# An antibody Fv against the ADAMTS12 disintegrin domain

How does an antibody grip a small surface where aromatic rings, charges of both signs and exposed backbone lie side by side? Covering the rings also strips water from their polar neighbours, which then need new partners. That is the problem on the disintegrin domain of mouse ADAMTS12 (a disintegrin and metalloproteinase with thrombospondin motifs 12). All structures and binding effects here are computed, not measured.

Target sequence: VIAPGVIYDVHHQCQLQYGPNATFCQEVENVCQTLWCSVKGFCRSKLDAAADGTRCGEKKWCMAGKCITVGKKPESIPGG

Starting Fv: VH: QVQLQESGPGLVKPSQTLSLTCSFSGFSVDDDDVYYGWIRQPSGKGLEWLAYIIEYGNLVYNPSLKSRLTISKDTSKNQVSLKITSVTAADTAVYFCARQDSPDEEYWGQGTLVTVSS VL: DIQMTQSTSSLSASVGDRVTITCRASQRIGKYLAWYQQKPGKAVKLLIYYSDELASGVPSRFSGSGSGTDYTLTISSLQQEDFATYFCQQQYTLYRTFGQGTKLEIK

Modelled complex:
Amino acid sequence: VIAPGVIYDVHHQCQLQYGPNATFCQEVENVCQTLWCSVKGFCRSKLDAAADGTRCGEKKWCMAGKCITVGKKPESIPGG
Amino acid sequence: QVQLQESGPGLVKPSQTLSLTCSFSGFSVDDDDVYYGWIRQPSGKGLEWLAYIIEYGNLVYNPSLKSRLTISKDTSKNQVSLKITSVTAADTAVYFCARQDSPDEEYWGQGTLVTVSS
Amino acid sequence: DIQMTQSTSSLSASVGDRVTITCRASQRIGKYLAWYQQKPGKAVKLLIYYSDELASGVPSRFSGSGSGTDYTLTISSLQQEDFATYFCQQQYTLYRTFGQGTKLEIK
């Protein structure tokens, strides 16, 4: 099973929630608990966690709402 | 009509804490889906944001000043406040408060001058 | 920190002129660029957001353009009330930063 955050980074996740003009608001911490998105420069949240497999630091990925260290990054789905 | 009014001490001595208050009329500060912020402008210079309260009461501080800043809101008084500790002459500026409801709707106060001088 | 540069600090023009004010970001900011007008003793006023969208209540003679790192504010026919200082601001990050300002003086 490949975590969706490996396929869809935070910018894509924001675009899925708010449309093509949305980006990730990087200055609000705890992305693994709450995803924040900038819509035309105005940061908002639906209070949803970023997807499992979302990168949250050096050798760290989101899993079950926590930013955890793994030895290798989660694998991506070929051609997916 | 939406109105914002800054209130501050006018003159503050170095090393003291600067306290500022923004009073709102025409809307309530207990809204948690808008931004409240403080911006300053030293004489003859550009604008510098200091702090925001964003959705759900989350606080954002200018990283170069973060250790010295505290922003808060008081819903019972319909006010937003800013404190800056350990002020120096570099903190002399006109201070503005602002409210942003959406990307296209933003309101500022007229500003209040604070001078830091011995 | 994203640096915003307004290379012209002061600009003189006559009523009726077309005026262009420029702003450059130190990195790409994805059209997250606003323009503000400041007049002495008055509240600062939002003119343009998202690079090219007009804020509520702003006269249509104001327009914005740009993408990536380079942005402009244009006043199509300068009016007496447009004497002011104009600031750009990036809103790409929550640590929003302003340009240094361009003072527009009417001859």

Numbering runs sequentially along each chain, without an antibody scheme. Binder residues carry VH or VL, and unprefixed residues belong to the target. Each design is made from the current lead and compared with it, beginning with the starting Fv.

## The VH loops and VL rim around target W36 and F42

With E to P at position 55 and Q to P at position 100, both in VH, affinity is estimated to be far lower than the current lead's. VH E55 lies against W36, forms a salt bridge with R44 and hydrogen-bonds to the S45 backbone, while VH Q100 rests on F42. Proline has no charge and restricts the backbone, but the variant finds no reliable binding mode, so the cause is uncertain.

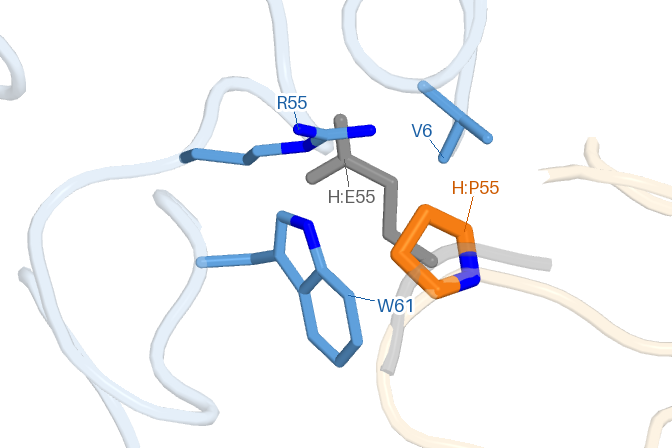
E to P at VH position 55, with the old binder laid onto the new pose: old side chain gray, new one orange, and target V6, R55 and W61 blue. The close-ups each come from a single predicted structure, whose polar contacts are dashed; the discussion ignores those that don't recur across predictions.

Under Y to F at VH position 56 and Q to P at VH position 100, interaction is predicted to be disfavoured. VH Y56 contacts W36, S45 and L47 and hydrogen-bonds to the S45 backbone. Phenylalanine keeps the ring without the hydroxyl, but the complex is too uncertain to read, and the proline may be responsible.

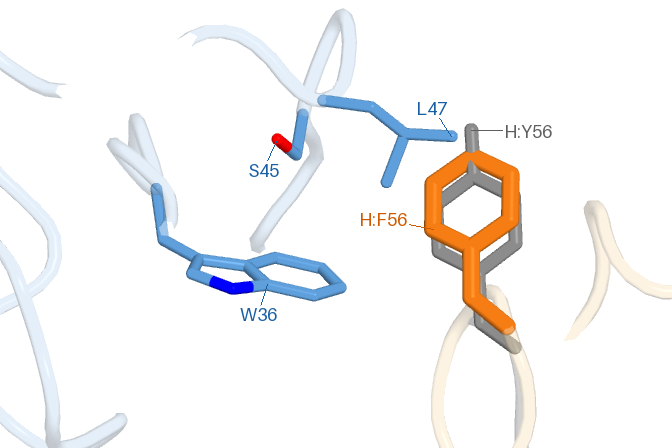
Y to F at VH position 56, with target W36, S45 and L47.

Let's talk about Y to D at position 50 and L to N at position 94, both in VL. They are predicted to hurt binding badly. VL Y50 lies against N21 and K40, hydrogen-bonding to the former, and VL L94 covers E27 and C43. Both replacements give up nonpolar surface, which may be why no convincing complex forms.

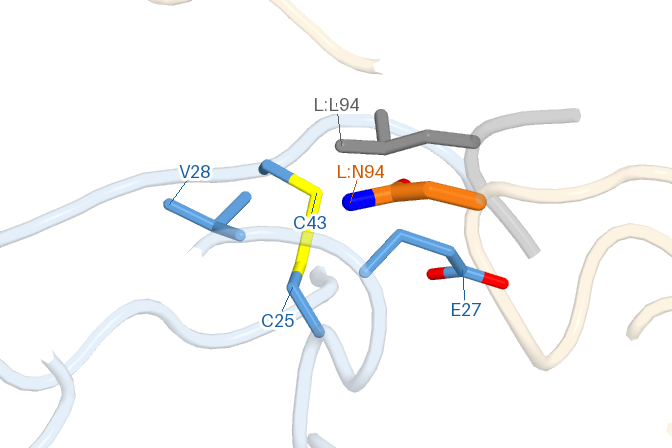
L to N at VL position 94, with target C25, E27, V28 and C43.

With E to S at VH position 55 and Y to S at VL position 32, estimated affinity stays close to the current lead's, and neither is kept. VH S55 retains only W36. VL S32 just grazes G41, whereas the tyrosine hydrogen-bonds to T23 and the backbones of N21 and S38. VH D33 picks up a salt bridge with R44, perhaps offsetting some of the loss.

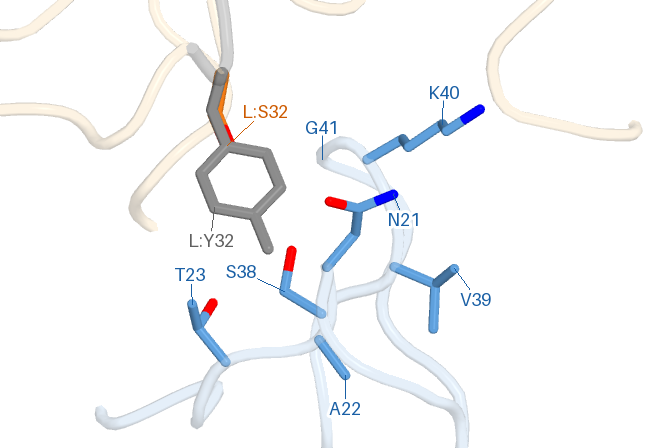
Y to S at VL position 32, with target N21, T23, S38, K40 and G41.

Under Q to P at VH position 100 alone, interaction is predicted to be strongly disfavoured. Glutamine rests on F42, and with proline the Fv has no dependable placement. This replacement is therefore enough to upset the starting design, possibly by reshaping CDR-H3 in this setting.

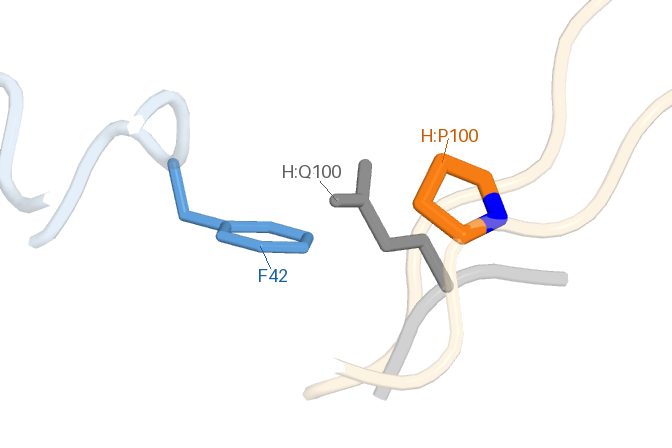
Q to P at VH position 100, with target F42.

Consider D to Y at position 101 and S to Y at position 102, both in VH. Predicted binding hardly changes, and the current lead stays. Both original residues only brush F42. VH Y101 does likewise, while VH Y102 reaches V39, F42 and R44. However, VH P103 comes away from K40 and F42, so the loop seems to trade one patch of contact for another.

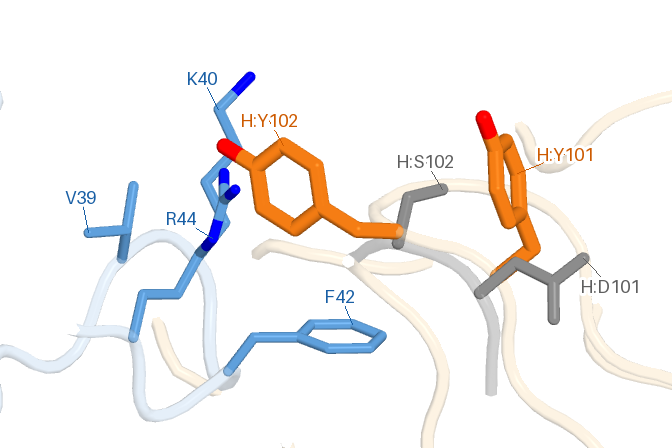
D to Y at VH position 101 and S to Y at VH position 102, with target V39, K40, F42 and R44.

For Y to V at VH position 35, affinity is estimated to be far lower than the current lead's. The tyrosine lies against F42 and C43 and hydrogen-bonds to the C43 backbone. Valine is probably too short to do either job, and no settled binding mode emerges.

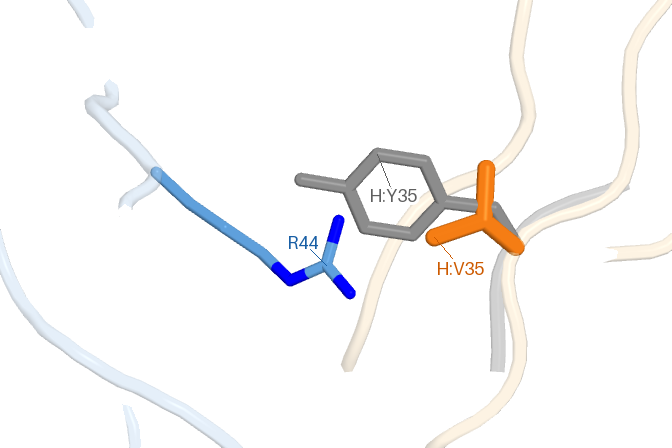
Y to V at VH position 35, with the old binder laid onto the new pose, near target R44.

## The target's acidic loop and the turn at K40 and G41

Under N to K at VH position 58 and T to S at VL position 93, interaction is predicted to be favoured, and this design becomes the current lead. VH N58 scarcely reaches W36, whereas the longer lysine lies against the ring and forms a salt bridge with E29. VL S93 eases off E27, while VH I54 and VL L94 gain contact with V28. The new charge pair is a plausible cause, though neither replacement is tested alone.

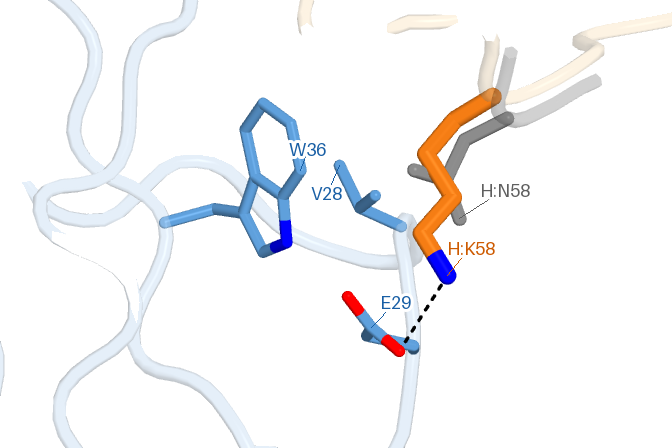
N to K at VH position 58, with target V28, E29 and W36.

Let's turn to E to Y at VH position 55 and R to Y at VL position 96. They are expected to hurt binding severely. The Fv shifts to another pose, with VH Y55 against P4, Y8, L16 and A51 instead of W36 and R44. VL R96 hydrogen-bonds to the G41 backbone, whereas VL Y96 merely skims Y8, so that bond may help locate the Fv.

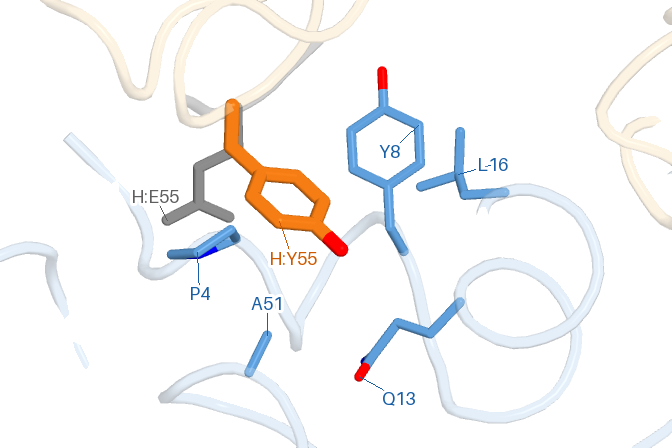
E to Y at VH position 55, with the old binder laid onto the new pose, near target P4, Y8, L16 and A51.

With K to N at VH position 58 and Y to M at VL position 50, estimated affinity falls far below the current lead's. The reversion removes the charge that pairs with E29, and methionine replaces the ring lying against N21 and K40. Either could matter, and there is no trustworthy structure to decide between them.

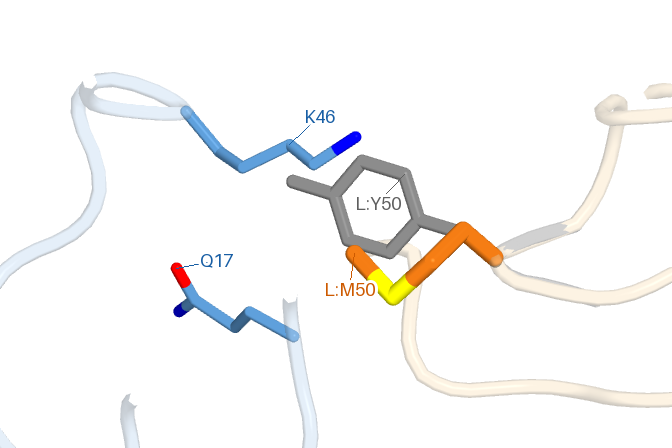
Y to M at VL position 50, with the old binder laid onto the new pose, near target Q17 and K46.

Under Y to W at position 50 and Y to H at position 92, both in VL, interaction is predicted to be strongly disfavoured. Tryptophan may fit poorly beside N21 and K40. VL Y92 has no consistent target contact, so any effect there may be indirect. The variant cannot be placed reliably, leaving both ideas unconfirmed.

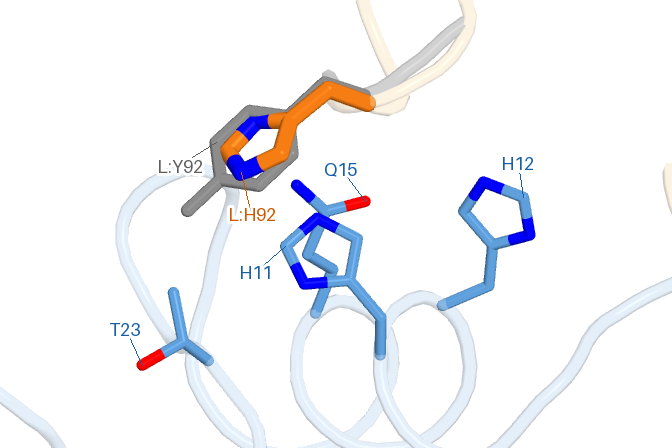
Y to H at VL position 92, with the old binder laid onto the new pose, near target H11, H12, Q15 and T23.

Take S to G at VH position 102 and Y to T at VL position 95. Modelled binding is about the same, and neither is carried forward. Glycine, like serine, only brushes F42. Threonine gives up most of the tyrosine's contact with E27, but the VL L94 backbone gains a hydrogen bond to that residue, which may compensate.

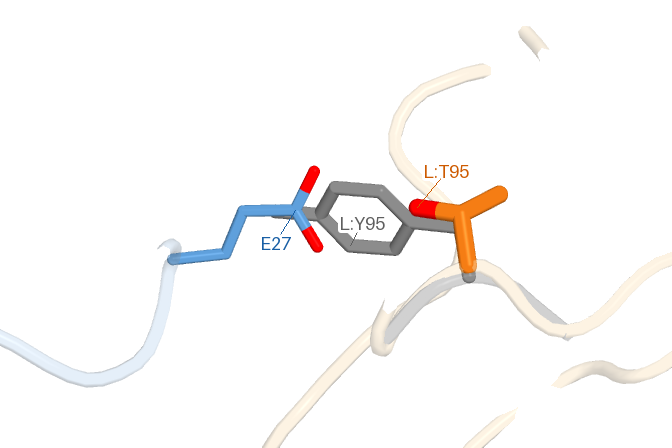
Y to T at VL position 95, with target E27.

With Y to F at VH position 35 and R to M at VL position 96, affinity is estimated to be lower than the current lead's. The original side chains hydrogen-bond to the backbones of C43 and G41, respectively. Neither new side chain can, and both end up against I7 in a different pose, suggesting that these polar groups help set the orientation.

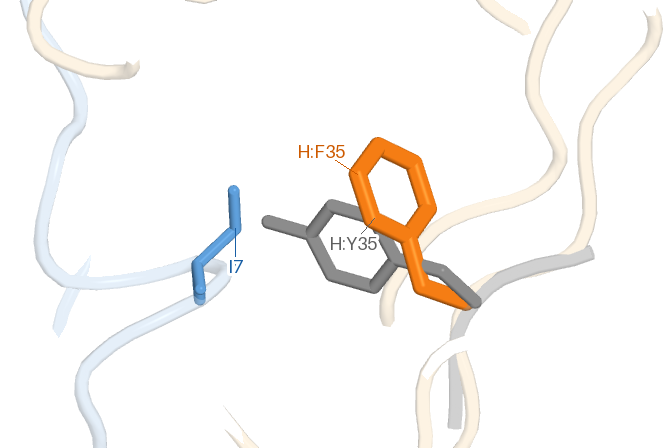
Y to F at VH position 35, with the old binder laid onto the new pose, near target I7.

## Along the target backbone from K40 to S45

Under Y to H at VH position 56 and Y to D at VL position 32, interaction is predicted to be favoured, and both pass into the current lead. Histidine preserves the contacts with W36, S45 and L47, including the backbone hydrogen bond. Aspartate exchanges the tyrosine's broad contact with T23, K40 and G41 for a hydrogen bond to the G41 backbone, and VL Q91 settles against G41 too. A small acid may suit this turn beside K40, but the gain belongs to the pair.

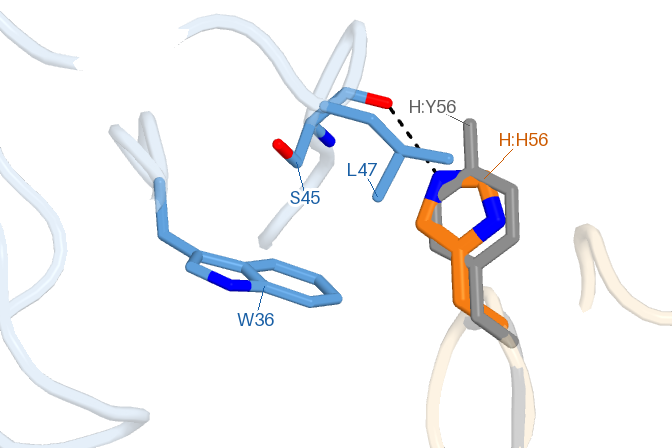
Y to H at VH position 56, with target W36, S45 and L47.

Let's talk about E to P at VH position 55 and D to N at VL position 32. They are predicted to hurt binding. Asparagine keeps the G41 hydrogen bond, but proline holds only W36, losing R44 and S45. Although VH D33 takes over R44, the salt bridge from VH K58 to E29 breaks, which hints at a wider disturbance of CDR-H2.

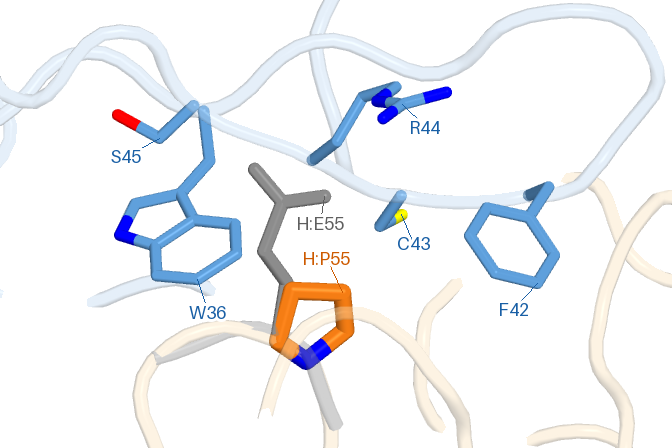
E to P at VH position 55, with target W36, F42, R44 and S45.

For E to Y at VH position 55 alone, estimated affinity is lower than the current lead's. The ring lies against W36, F42 and R44, without glutamate's salt bridge or its bond to the S45 backbone. VH K58 also loses its E29 bridge and W36 contact. New CDR-L3 contacts with C25 and E27 apparently do not repay those losses.

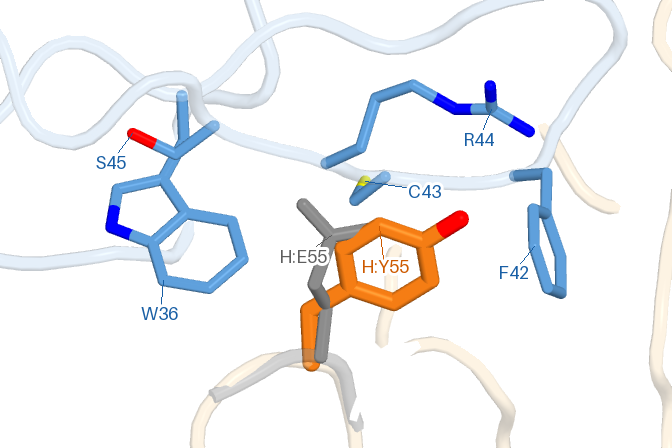
E to Y at VH position 55, with target W36, F42, R44 and S45.

Under Y to W at position 35 and Q to P at position 100, both in VH, interaction is predicted to be slightly disfavoured. Tryptophan covers F42 and C43 without the tyrosine's backbone hydrogen bond, and VL D32 loses its bond to G41. Proline still touches F42, as glutamine does. The contacts do not explain why this design tolerates it so much better than the starting Fv does.

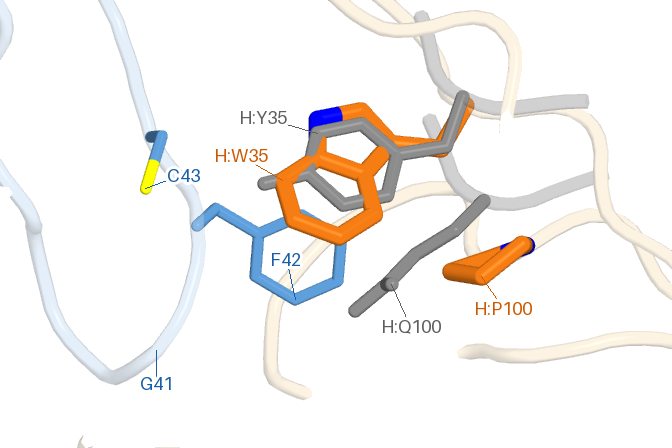
Y to W at VH position 35 and Q to P at VH position 100, with target G41, F42 and C43.

Consider Y to F at position 35 and H to M at position 56, both in VH. They are expected to hurt binding badly. Phenylalanine lies against F42 and C43, and methionine against W36 and L47, but the hydrogen bonds to the C43 and S45 backbones disappear, including the one from VH E55. Nonpolar contact alone seems a poor substitute along this stretch.

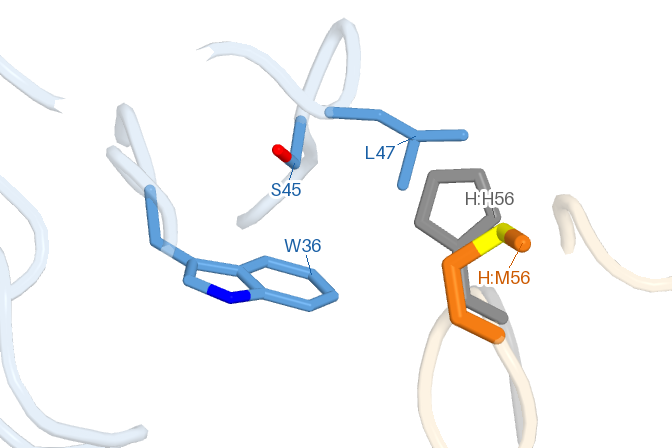
H to M at VH position 56, with target W36, S45 and L47.

With Y to Q at VL position 50, affinity is estimated to be slightly higher than the current lead's, and the replacement is kept. Glutamine gives up the tyrosine's contacts with N21, stays against K40 and adds a hydrogen bond to its backbone. VL E53 loses its salt bridge with K40, which may limit the gain.

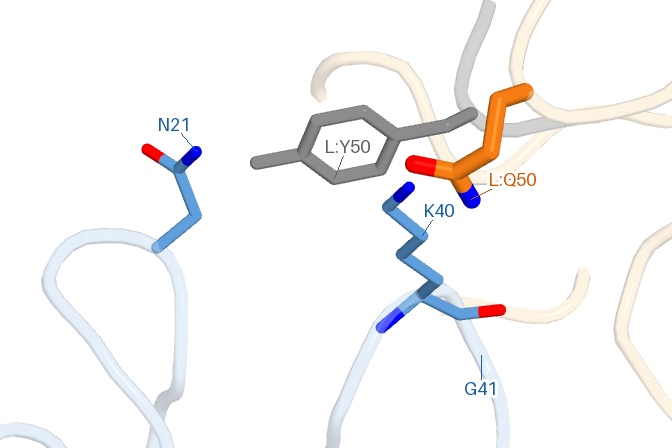
Y to Q at VL position 50, with target N21, K40 and G41.

## The whole interface

The best design of the series is this one: VH: QVQLQESGPGLVKPSQTLSLTCSFSGFSVDDDDVYYGWIRQPSGKGLEWLAYIIEHGKLVYNPSLKSRLTISKDTSKNQVSLKITSVTAADTAVYFCARQDSPDEEYWGQGTLVTVSS VL: DIQMTQSTSSLSASVGDRVTITCRASQRIGKDLAWYQQKPGKAVKLLIYQSDELASGVPSRFSGSGSGTDYTLTISSLQQEDFATYFCQQQYSLYRTFGQGTKLEIK

It differs from the start by VH H56 and K58 and by VL D32, Q50 and S93. Its predicted binding is far better than the starting Fv's, with moderate confidence in the modelled interface.

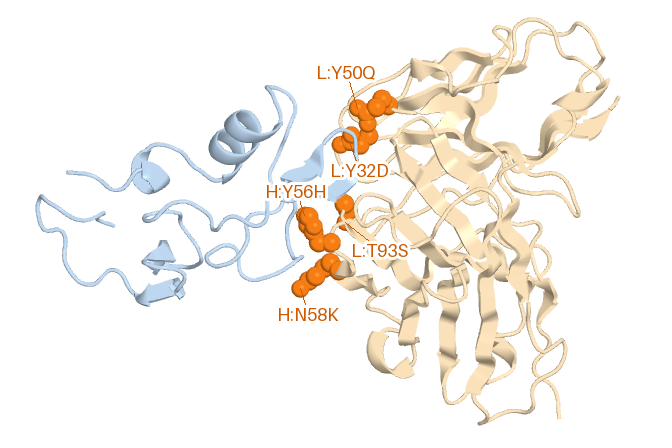
The final complex, with the target pale blue, the binder pale orange and side chains that differ from the start as orange spheres.

The predictions favour a binder that covers W36 and F42 while hydrogen-bonding to the backbone nearby. That means tyrosine at VH 35 for F42 and C43, glutamate at VH 55 for R44 and S45, and a polar ring such as histidine at VH 56. VH Q100 and P103 complete the cover on F42, and VL R96 holds the G41 backbone. At the edges, the favoured designs have lysine at VH 58 facing E29, leucine at VL 94 against the acidic loop, and smaller polar groups near K40 and G41: aspartate at VL 32 and glutamine at VL 50. Many of these preferences rest on paired replacements.

The predictions argue against valine at VH 35, tyrosine at VH 55 and proline at VH 55 or 100, although the penalty varies with context. Above all, they disfavour designs that exchange the target backbone's hydrogen-bond partners for purely nonpolar side chains.